# Mutating a minibinder against a pyocin knob domain-containing protein

The target was a pyocin knob domain-containing protein from Limosilactobacillus.

Target sequence: MAVNIQLSGAYSETEDNKILKVVNFGGKSYVAIRANKGVLPTDTEYWALVEKGEPGPAGHSPKIEVKDNFLWIDGKKSAFLQGPAGSMTETNVLPANADLNDYKNNGFFIAANIKTKNSPFHDTGVGTDLFVMTVISWLGLYVKQEITDLNNNITYVRTNKSYEWSKWQKLSGSEVS

Starting minibinder sequence: SPSLEDIKYAIRSALDIADKAGDRIFNGNPVRRPQPDGYTADIVFRKDENGKRTIDITLSEDQ

In silico complex, binder last:
Amino acid sequence: MAVNIQLSGAYSETEDNKILKVVNFGGKSYVAIRANKGVLPTDTEYWALVEKGEPGPAGHSPKIEVKDNFLWIDGKKSAFLQGPAGSMTETNVLPANADLNDYKNNGFFIAANIKTKNSPFHDTGVGTDLFVMTVISWLGLYVKQEITDLNNNITYVRTNKSYEWSKWQKLSGSEVS
Amino acid sequence: SPSLEDIKYAIRSALDIADKAGDRIFNGNPVRRPQPDGYTADIVFRKDENGKRTIDITLSEDQ
């Protein structure tokens, strides 16, 4: 069973506030615990204050970093961030030992003679990969990765649905005369 | 169902991420965040058509 929570910005007395809507009011965040309209967030019968977590382990204290164009939470890679410019024409160079399972967000990528993990090539620890990859993603929940191996002109595709990667599917063809 | 405290934890997680990652995270990319008490938060940071930031959290039991 899942619940959905939406952070909607500033409180508005004219908007309907369904349960679990989050609003900003007086510099603080409040979550609706009952559906309402026109009830101020200071009314604790309808709203609960979302207190800031304390630093350290007593409350909510994840270690959050942005590096190598990924969001890192508690030392683990989380989400690929768009490139610094946010350009749709920018191709991102994959780092050495990039794990393709981490690439679940829209983007264009190149592996330029590096080793990669979870690619369609047998990775025995020898040799390097040379390919381009496109990632088409809806919310990171339905993901397609498409790779063209620049050494062999072969294209591979896989998908992620329900948090599990399919096997790579090789797409083969013949040269056009 | 998650408790009110579980819900507040997820909201704080999303707000902390937005604060630390800044504008770059508001691109529709989901962030999966382990939560206490056997829950998982899937958090999506978006901008609407007017550039207003919105955050959607799906809080579900671990699979």

All structures and binding effects described here were computed, and only experiments could confirm them.

## 1. L15E+I57G

Leu15, in the binder's helix, rested against target Leu7. Ile57, in the binder's third strand, made a backbone hydrogen bond with target Ile5 and laid its side chain on Ile5 and Leu7. Next to the starting design, which served as the first reference, the L15E+I57G variant was predicted to bind the target worse.

Glu15 traded its contact for a hydrogen bond to target Ser29. Gly57 kept the backbone pairing but had no side chain to pack, and binder Asp56 lost its hydrogen bond to target Gln6. Glycine probably uncovered a hydrophobic patch and loosened the strand, although this design could not separate the two mutations.

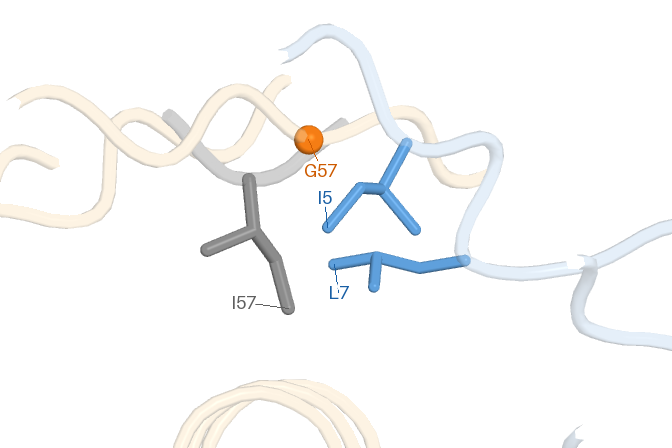
I57G beside target Ile5 and Leu7, with the old side chain in gray, the new one in orange and target residues in blue. Only one of the repeated predictions is pictured each time, with dashes for its possible hydrogen bonds; only those that persist from model to model count as bonds in the text.

## 2. R46Y+S60N

Arg46, in the binder's second strand, had no lasting contact with the target, while Ser60, in the third, lay against target Ala2. Within the binder, the R46Y+S60N change sharply decreased its predicted affinity for the target.

The complex could not be modelled with confidence, so no new contacts could be assigned. The small original contact did not explain so large a loss, and either mutation could have been responsible.

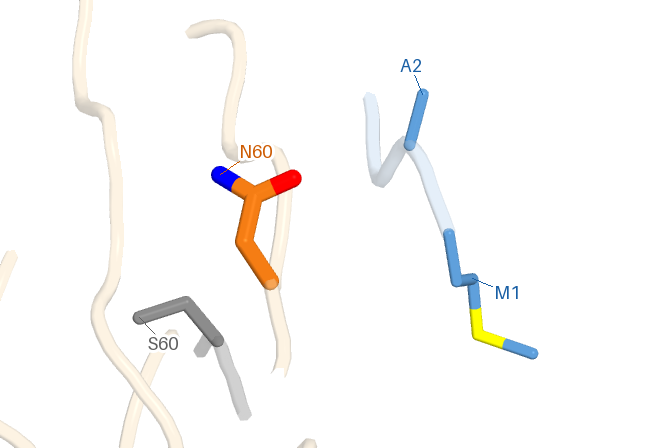
S60N with target Met1 and Ala2.

## 3. R46P+I57F

This design replaced the binder's Arg46, which was free of stable target contacts, and Ile57, which covered target Ile5 and Leu7. With R46P+I57F, the binder was expected to bind far less tightly.

No reliable binding arrangement emerged. Proline lacks the backbone NH that a sheet uses for hydrogen bonding, so it may have disturbed the binder's fold. Phenylalanine, though hydrophobic, may have been too bulky for the space isoleucine filled.

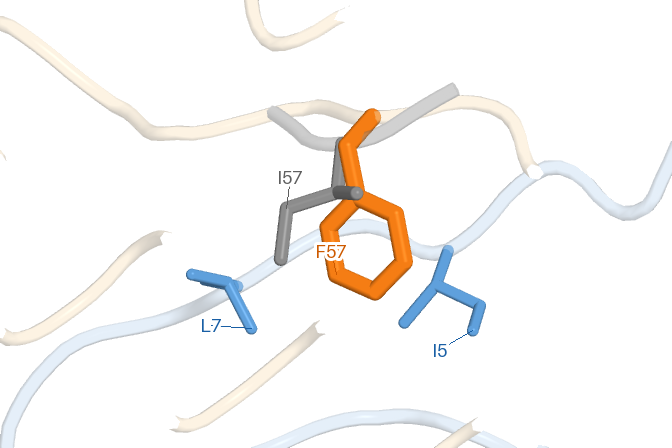
I57F with target Ile5 and Leu7.

## 4. K8Y+D16E

In the binder's helix, Lys8 donated a hydrogen bond to the backbone of target Leu49 and formed a salt bridge with Glu51. Binder Asp16 only grazed target Ile64. The K8Y+D16E variant bound the target much worse in the prediction.

Its position on the target was uncertain. Tyrosine has neither lysine's positive charge nor its flexible reach, which made it the likelier cause, though the conservative D16E mutation could not be cleared.

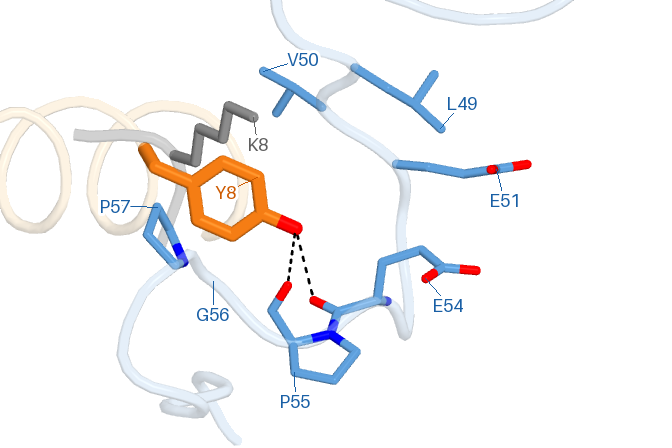
K8Y near target Leu49, Val50 and Glu51.

## 5. I25L+L59P

Ile25, in the loop after the binder's helix, leaned on target Leu81. Leu59, in the third strand, both touched target Val3 and paired with its backbone. Compared with the reference, the I25L+L59P variant was predicted to bind far worse.

This complex also lacked a trustworthy model. Proline restricts the backbone and cannot donate a hydrogen bond, so it plausibly broke the pairing between binder and target strands. The milder change at position 25 may also have contributed.

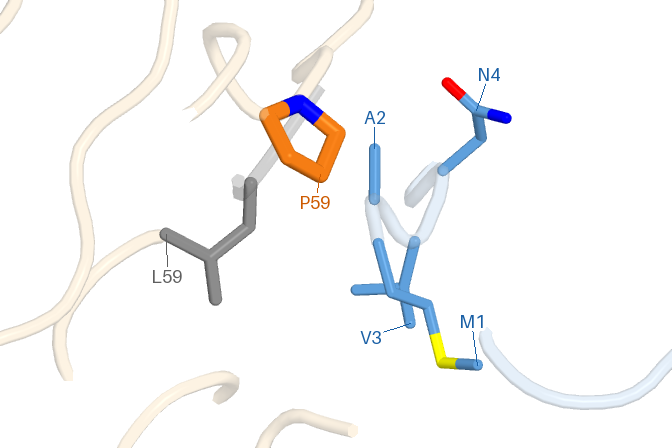
L59P beside target Ala2, Val3 and Asn4, with the variant superimposed on the reference.

## 6. Y9R+K47V

The binder's helical Tyr9 packed against target His60, and Lys47, in its second strand, had no persistent partner on the target. The Y9R+K47V change increased the binder's computed affinity, and this design became the reference.

Neither new side chain made a stable target contact, but binder Arg12 gained a salt bridge with target Glu51. The benefit may therefore have been indirect. Arginine suits an exposed helix and valine suits a strand, so either might have steadied the binder and helped position its neighbors.

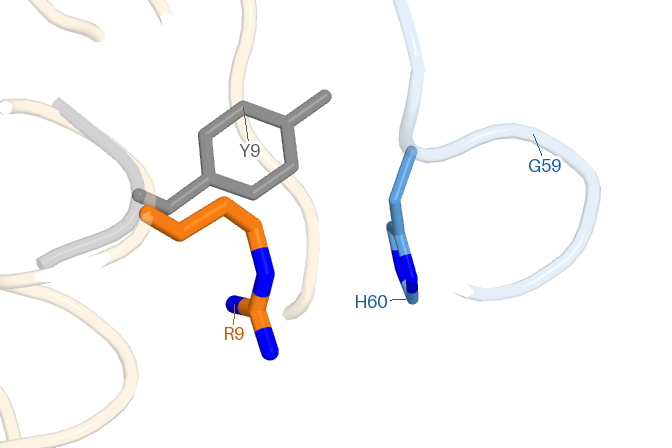
Y9R with target Gly59 and His60.

## 7. S1A+R12Q

The binder's Ser1 brushed target Met1. Arg12, in the helix, held target Glu51 through both a salt bridge and a hydrogen bond to its backbone. With S1A+R12Q, the binder was expected to bind much less tightly.

Ala1 had no regular contact, and Gln12 scarcely reached target Val50 and Glu51. The binder shifted, drawing its Ile17 away from target Ile64 and Leu71. Losing the long, charged arginine probably released an anchor for the helix, although the accompanying mutation left that unproven.

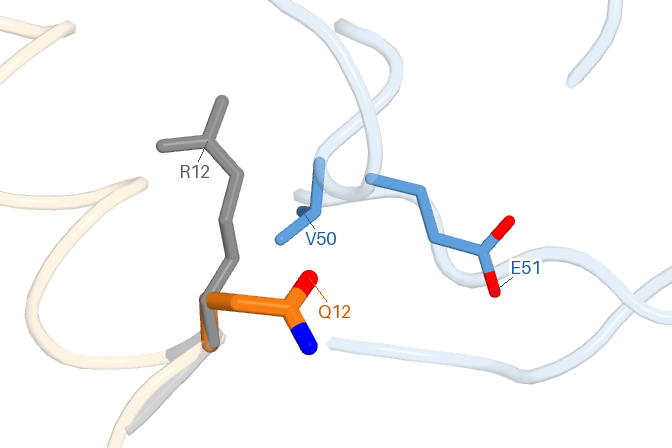
R12Q beside target Val50 and Glu51, with the old binder superimposed on the new arrangement.

## 8. L15Y+N29D

The binder's helical Leu15 sat against target Leu7, and its loop residue Asn29 against target Asn105. The L15Y+N29D variant was predicted to bind the target about as well as the reference, which was retained.

Tyr15 preserved the Leu7 contact and added hydrogen bonds to target Asn24 and Ser29. Asp29, however, lost hold of the target, and the binder moved enough to separate its Ile17 from target Ile64 and Leu71. Gains and losses may have cancelled.

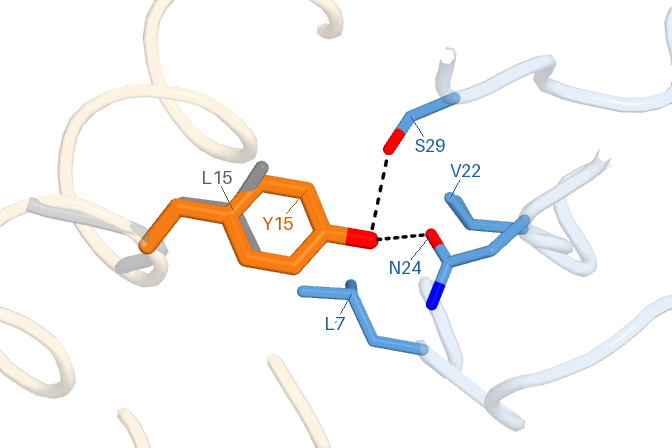
L15Y among target Leu7, Val22, Asn24 and Ser29, with the old binder overlaid on the new arrangement.

## 9. I7L+A21V

Both mutations lay in the binder's helix, where Ile7 nestled against target Ile5 and Leu20, and Ala21 lightly touched target Val66 and Leu71. Next to the reference, the I7L+A21V variant bound worse in the calculation.

Leu7 of the binder met target Val3 instead, while Val21 pressed on target Val66 and Leu81. The binder shifted, and its Arg12 lost the salt bridge to target Glu51. Both replacements were hydrophobic, so altered shape probably unseated the helix.

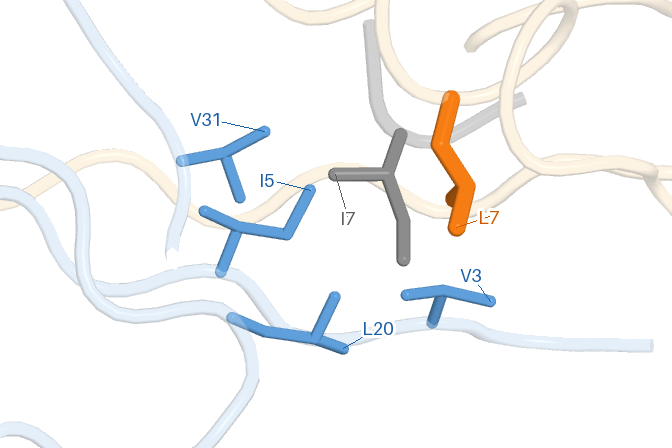
I7L among target Val3, Ile5, Leu20 and Val31.

## 10. R12M+L59V

The binder's Arg12 engaged the side chain and backbone of target Glu51, while its Leu59 paired with target Val3. Within the binder, the R12M+L59V change greatly decreased the predicted affinity.

No dependable model of the complex resulted. Methionine is long but cannot reproduce arginine's polar interactions, whereas valine normally fits a strand well. That pointed toward position 12, without excluding an effect at 59.

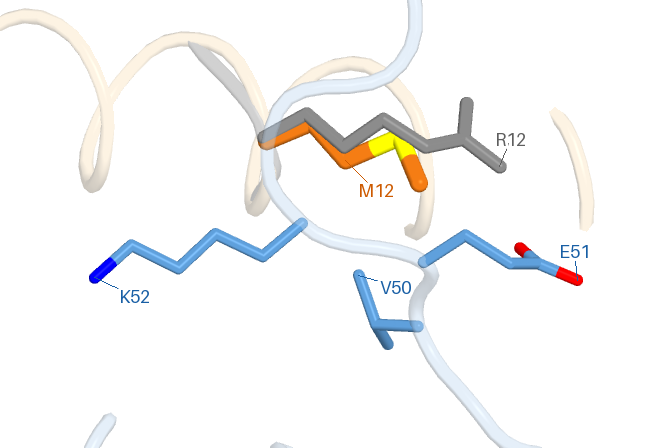
R12M near target Val50, Glu51 and Lys52, with the variant superimposed on the reference.

## 11. L15E+N27T

In the reference, binder Leu15 contacted target Leu7, and the binder's loop residue Asn27 hydrogen-bonded to the backbone of target Phe80. With L15E+N27T, the binder was expected to bind more tightly, and both mutations were carried into the new reference.

Glu15 kept the Leu7 contact while hydrogen-bonding to target Ser29, and binder Ile11 now reached Leu7 too. Thr27 settled against target Gln82. Glutamate's nonpolar stem and polar tip seemed suited to this edge of the hydrophobic patch. Its success here suggested that I57G had been the liability in design 1, although the share due to N27T remained unknown.

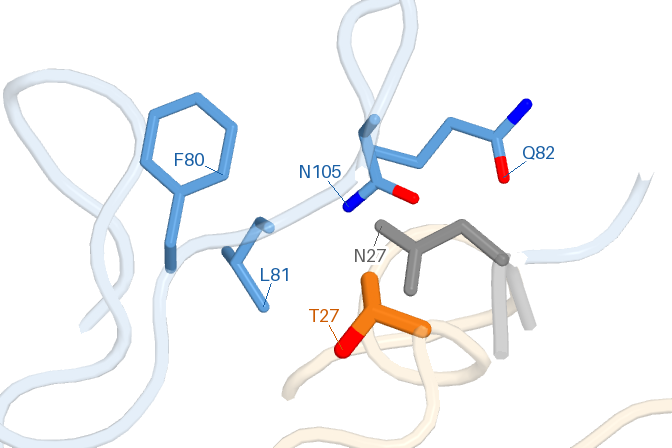
N27T with target Phe80, Leu81, Gln82 and Asn105.

## 12. G28P+I55E

The binder's loop residue Gly28 made no sustained target contact. Ile55, in the third strand, paired with the backbone of target Leu7 and packed against its side chain. The G28P+I55E variant was predicted to bind the target worse.

Pro28 just reached target Asn105, and Glu55 retained both kinds of Leu7 contact. Elsewhere, binder Glu15 parted from target Leu7, and binder Arg24 lost its hydrogen bond to target Asn69. A second acid beside a hydrophobic residue may have been unfavorable, or the loop may have needed glycine's flexibility.

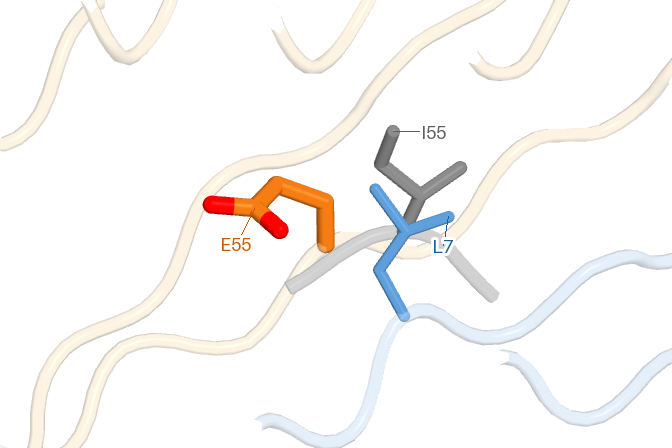
I55E beside target Leu7.

## 13. S13V+K20V

On the binder's helix, Ser13 had no consistent target contact, and Lys20 lay against target Ile64. Next to the reference, the S13V+K20V variant was predicted to bind better, so it became the reference in turn.

Val13 packed on target Pro62, and Val20 on target Ile64 and Glu65. Binder Arg33 also reached Pro62, while binder Val47 gained a backbone hydrogen bond to target Tyr163. Compact hydrophobic side chains probably covered the nonpolar Pro62 and Ile64 better than serine and lysine had, though their individual contributions were unresolved.

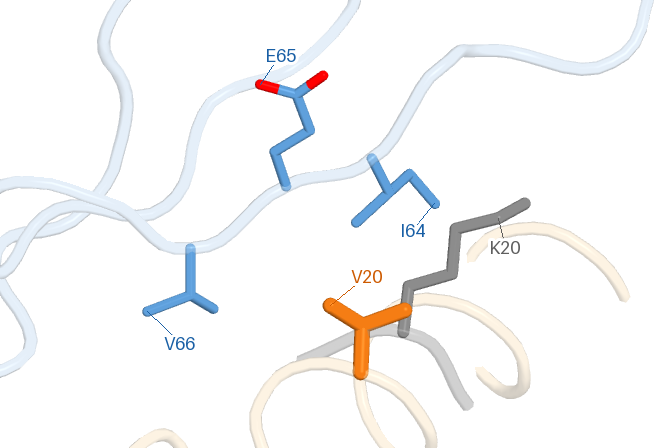
K20V with target Ile64, Glu65 and Val66.

## 14. K8L+E49L

Binder Lys8 hydrogen-bonded to the backbone of target Leu49 and rested on Val50. Glu49, in a binder loop, skimmed target Ser162. The K8L+E49L change markedly decreased the binder's modelled affinity for the target.

Leu8 kept the Val50 contact but could not supply the hydrogen bond, and the binder's new Leu49 found no stable partner. Binder Arg46 and Val47 also lost their contacts with target Tyr163. Together with design 4, this suggested that position 8 needed lysine's amino group as well as its carbon chain.

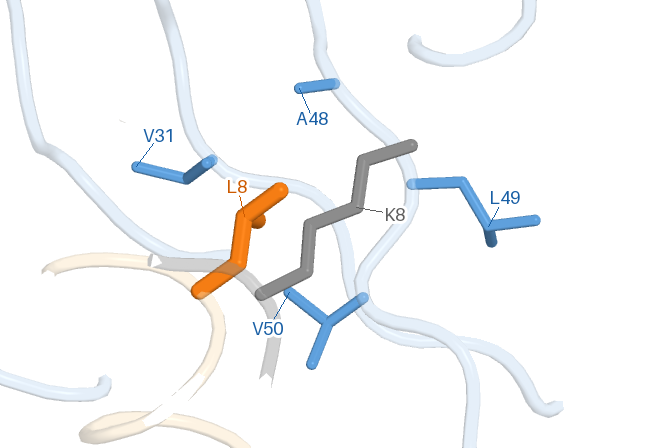
K8L with target Val31, Ala48, Leu49 and Val50.

## 15. I7V+I25T

The binder's helical Ile7 touched target Ile5 and Leu20, and its loop residue Ile25 touched target Leu81. With I7V+I25T, the binder was expected to bind less tightly.

Val7 kept the same partners with a smaller side chain. Thr25 left Leu81 for target Ala85 and paired with the backbone of Gln82, while binder Arg24 lost its own hydrogen bond to that backbone. The rearranged loop or thinner packing at position 7 could have accounted for the decline.

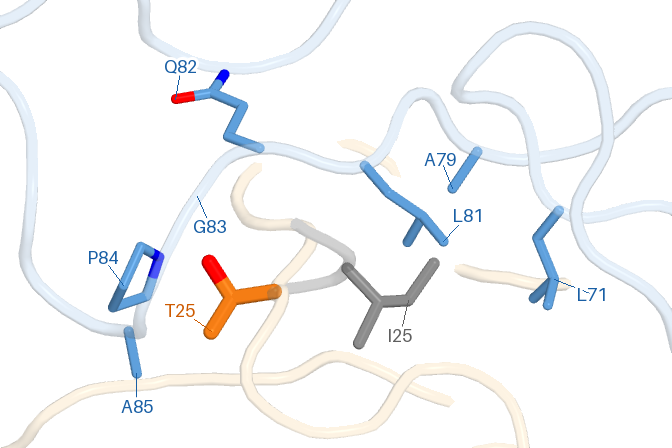
I25T near target Leu81, Gln82 and Ala85.

## 16. R12H+G28I

In this reference, binder Arg12 hydrogen-bonded to the backbone of target Glu51, and binder Gly28 made only glancing contact with target Lys104 and Tyr163. The R12H+G28I variant bound the target worse in the prediction.

His12 preserved the hydrogen bond and packed on target Val50, Glu51 and Lys52, while Ile28 had no lasting contact. Binder Ile25 came off target Leu81. Preserving the hydrogen bond was evidently not enough: arginine's charge and reach may have mattered, or the loop may again have missed its glycine.

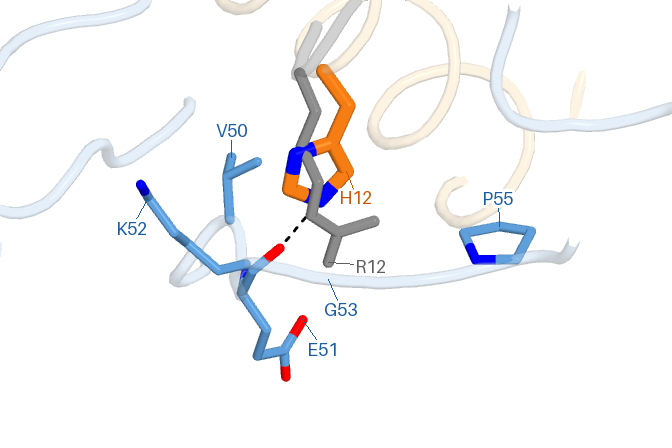
R12H with target Val50, Glu51 and Lys52.

## 17. R12L+R46E

Binder Arg12 bonded to the backbone of target Glu51, and Arg46, in the second strand, now lay against target Tyr163. Compared with the reference, the R12L+R46E variant was predicted to bind worse.

Leu12 exchanged the hydrogen bond for packing on target Val50, and Glu46 stayed against Tyr163. Nonpolar contact probably made a poor substitute near the acidic Glu51, though the charge reversal at position 46 may also have cost something.

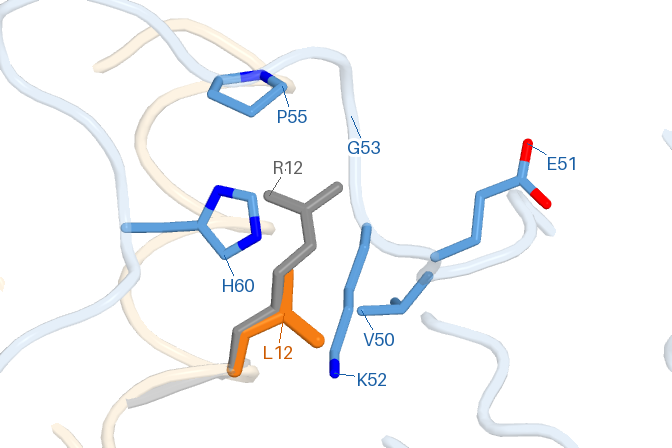
R12L near target Val50, Glu51 and Lys52.

## The final design

The best binder was design 13, which carried Y9R, S13V, L15E, K20V, N27T and K47V. It was predicted to bind far better than the starting design, with a confidently modelled interface.

Final sequence: SPSLEDIKRAIRVAEDIADVAGDRIFTGNPVRRPQPDGYTADIVFRVDENGKRTIDITLSEDQ

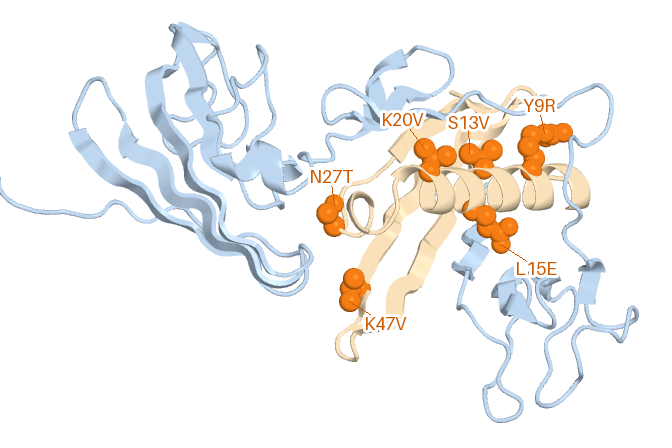
The whole final complex, with the target in pale blue, the binder in pale orange and the side chains that differ from the start as orange spheres.

## What this target wanted from a binder

The predictions favored a binder strand paired along target Val3 to Leu7, using the backbone of binder positions 55, 57 and 59. Isoleucine at 55 and 57 covered the target's hydrophobic side chains, as did the helix's Ile7 and Ile11. Further along the helix, Val13, Ile17 and Val20 supplied compact hydrophobic groups for target Pro62, Ile64 and Leu71.

Around this core, the predictions favored long, basic side chains at binder positions 8 and 12, facing target Leu49 to Glu51. Position 15 suited a side chain able to touch target Leu7 and hydrogen-bond to Ser29. In the binder's loop, Arg24 and Ile25 held the region around target Leu81, while Arg46 and Val47 in the second strand met target Tyr163.

The predictions disfavored proline in the strands, glycine or a bulky ring at 57, acid at 55, and replacement of Ile7, Lys8, Arg12, Ile25, Gly28 or Arg46. Because every design carried paired mutations, these preferences remained inferences. New contacts alone did not ensure better predicted binding, especially when the helix shifted or the loop rearranged to make them.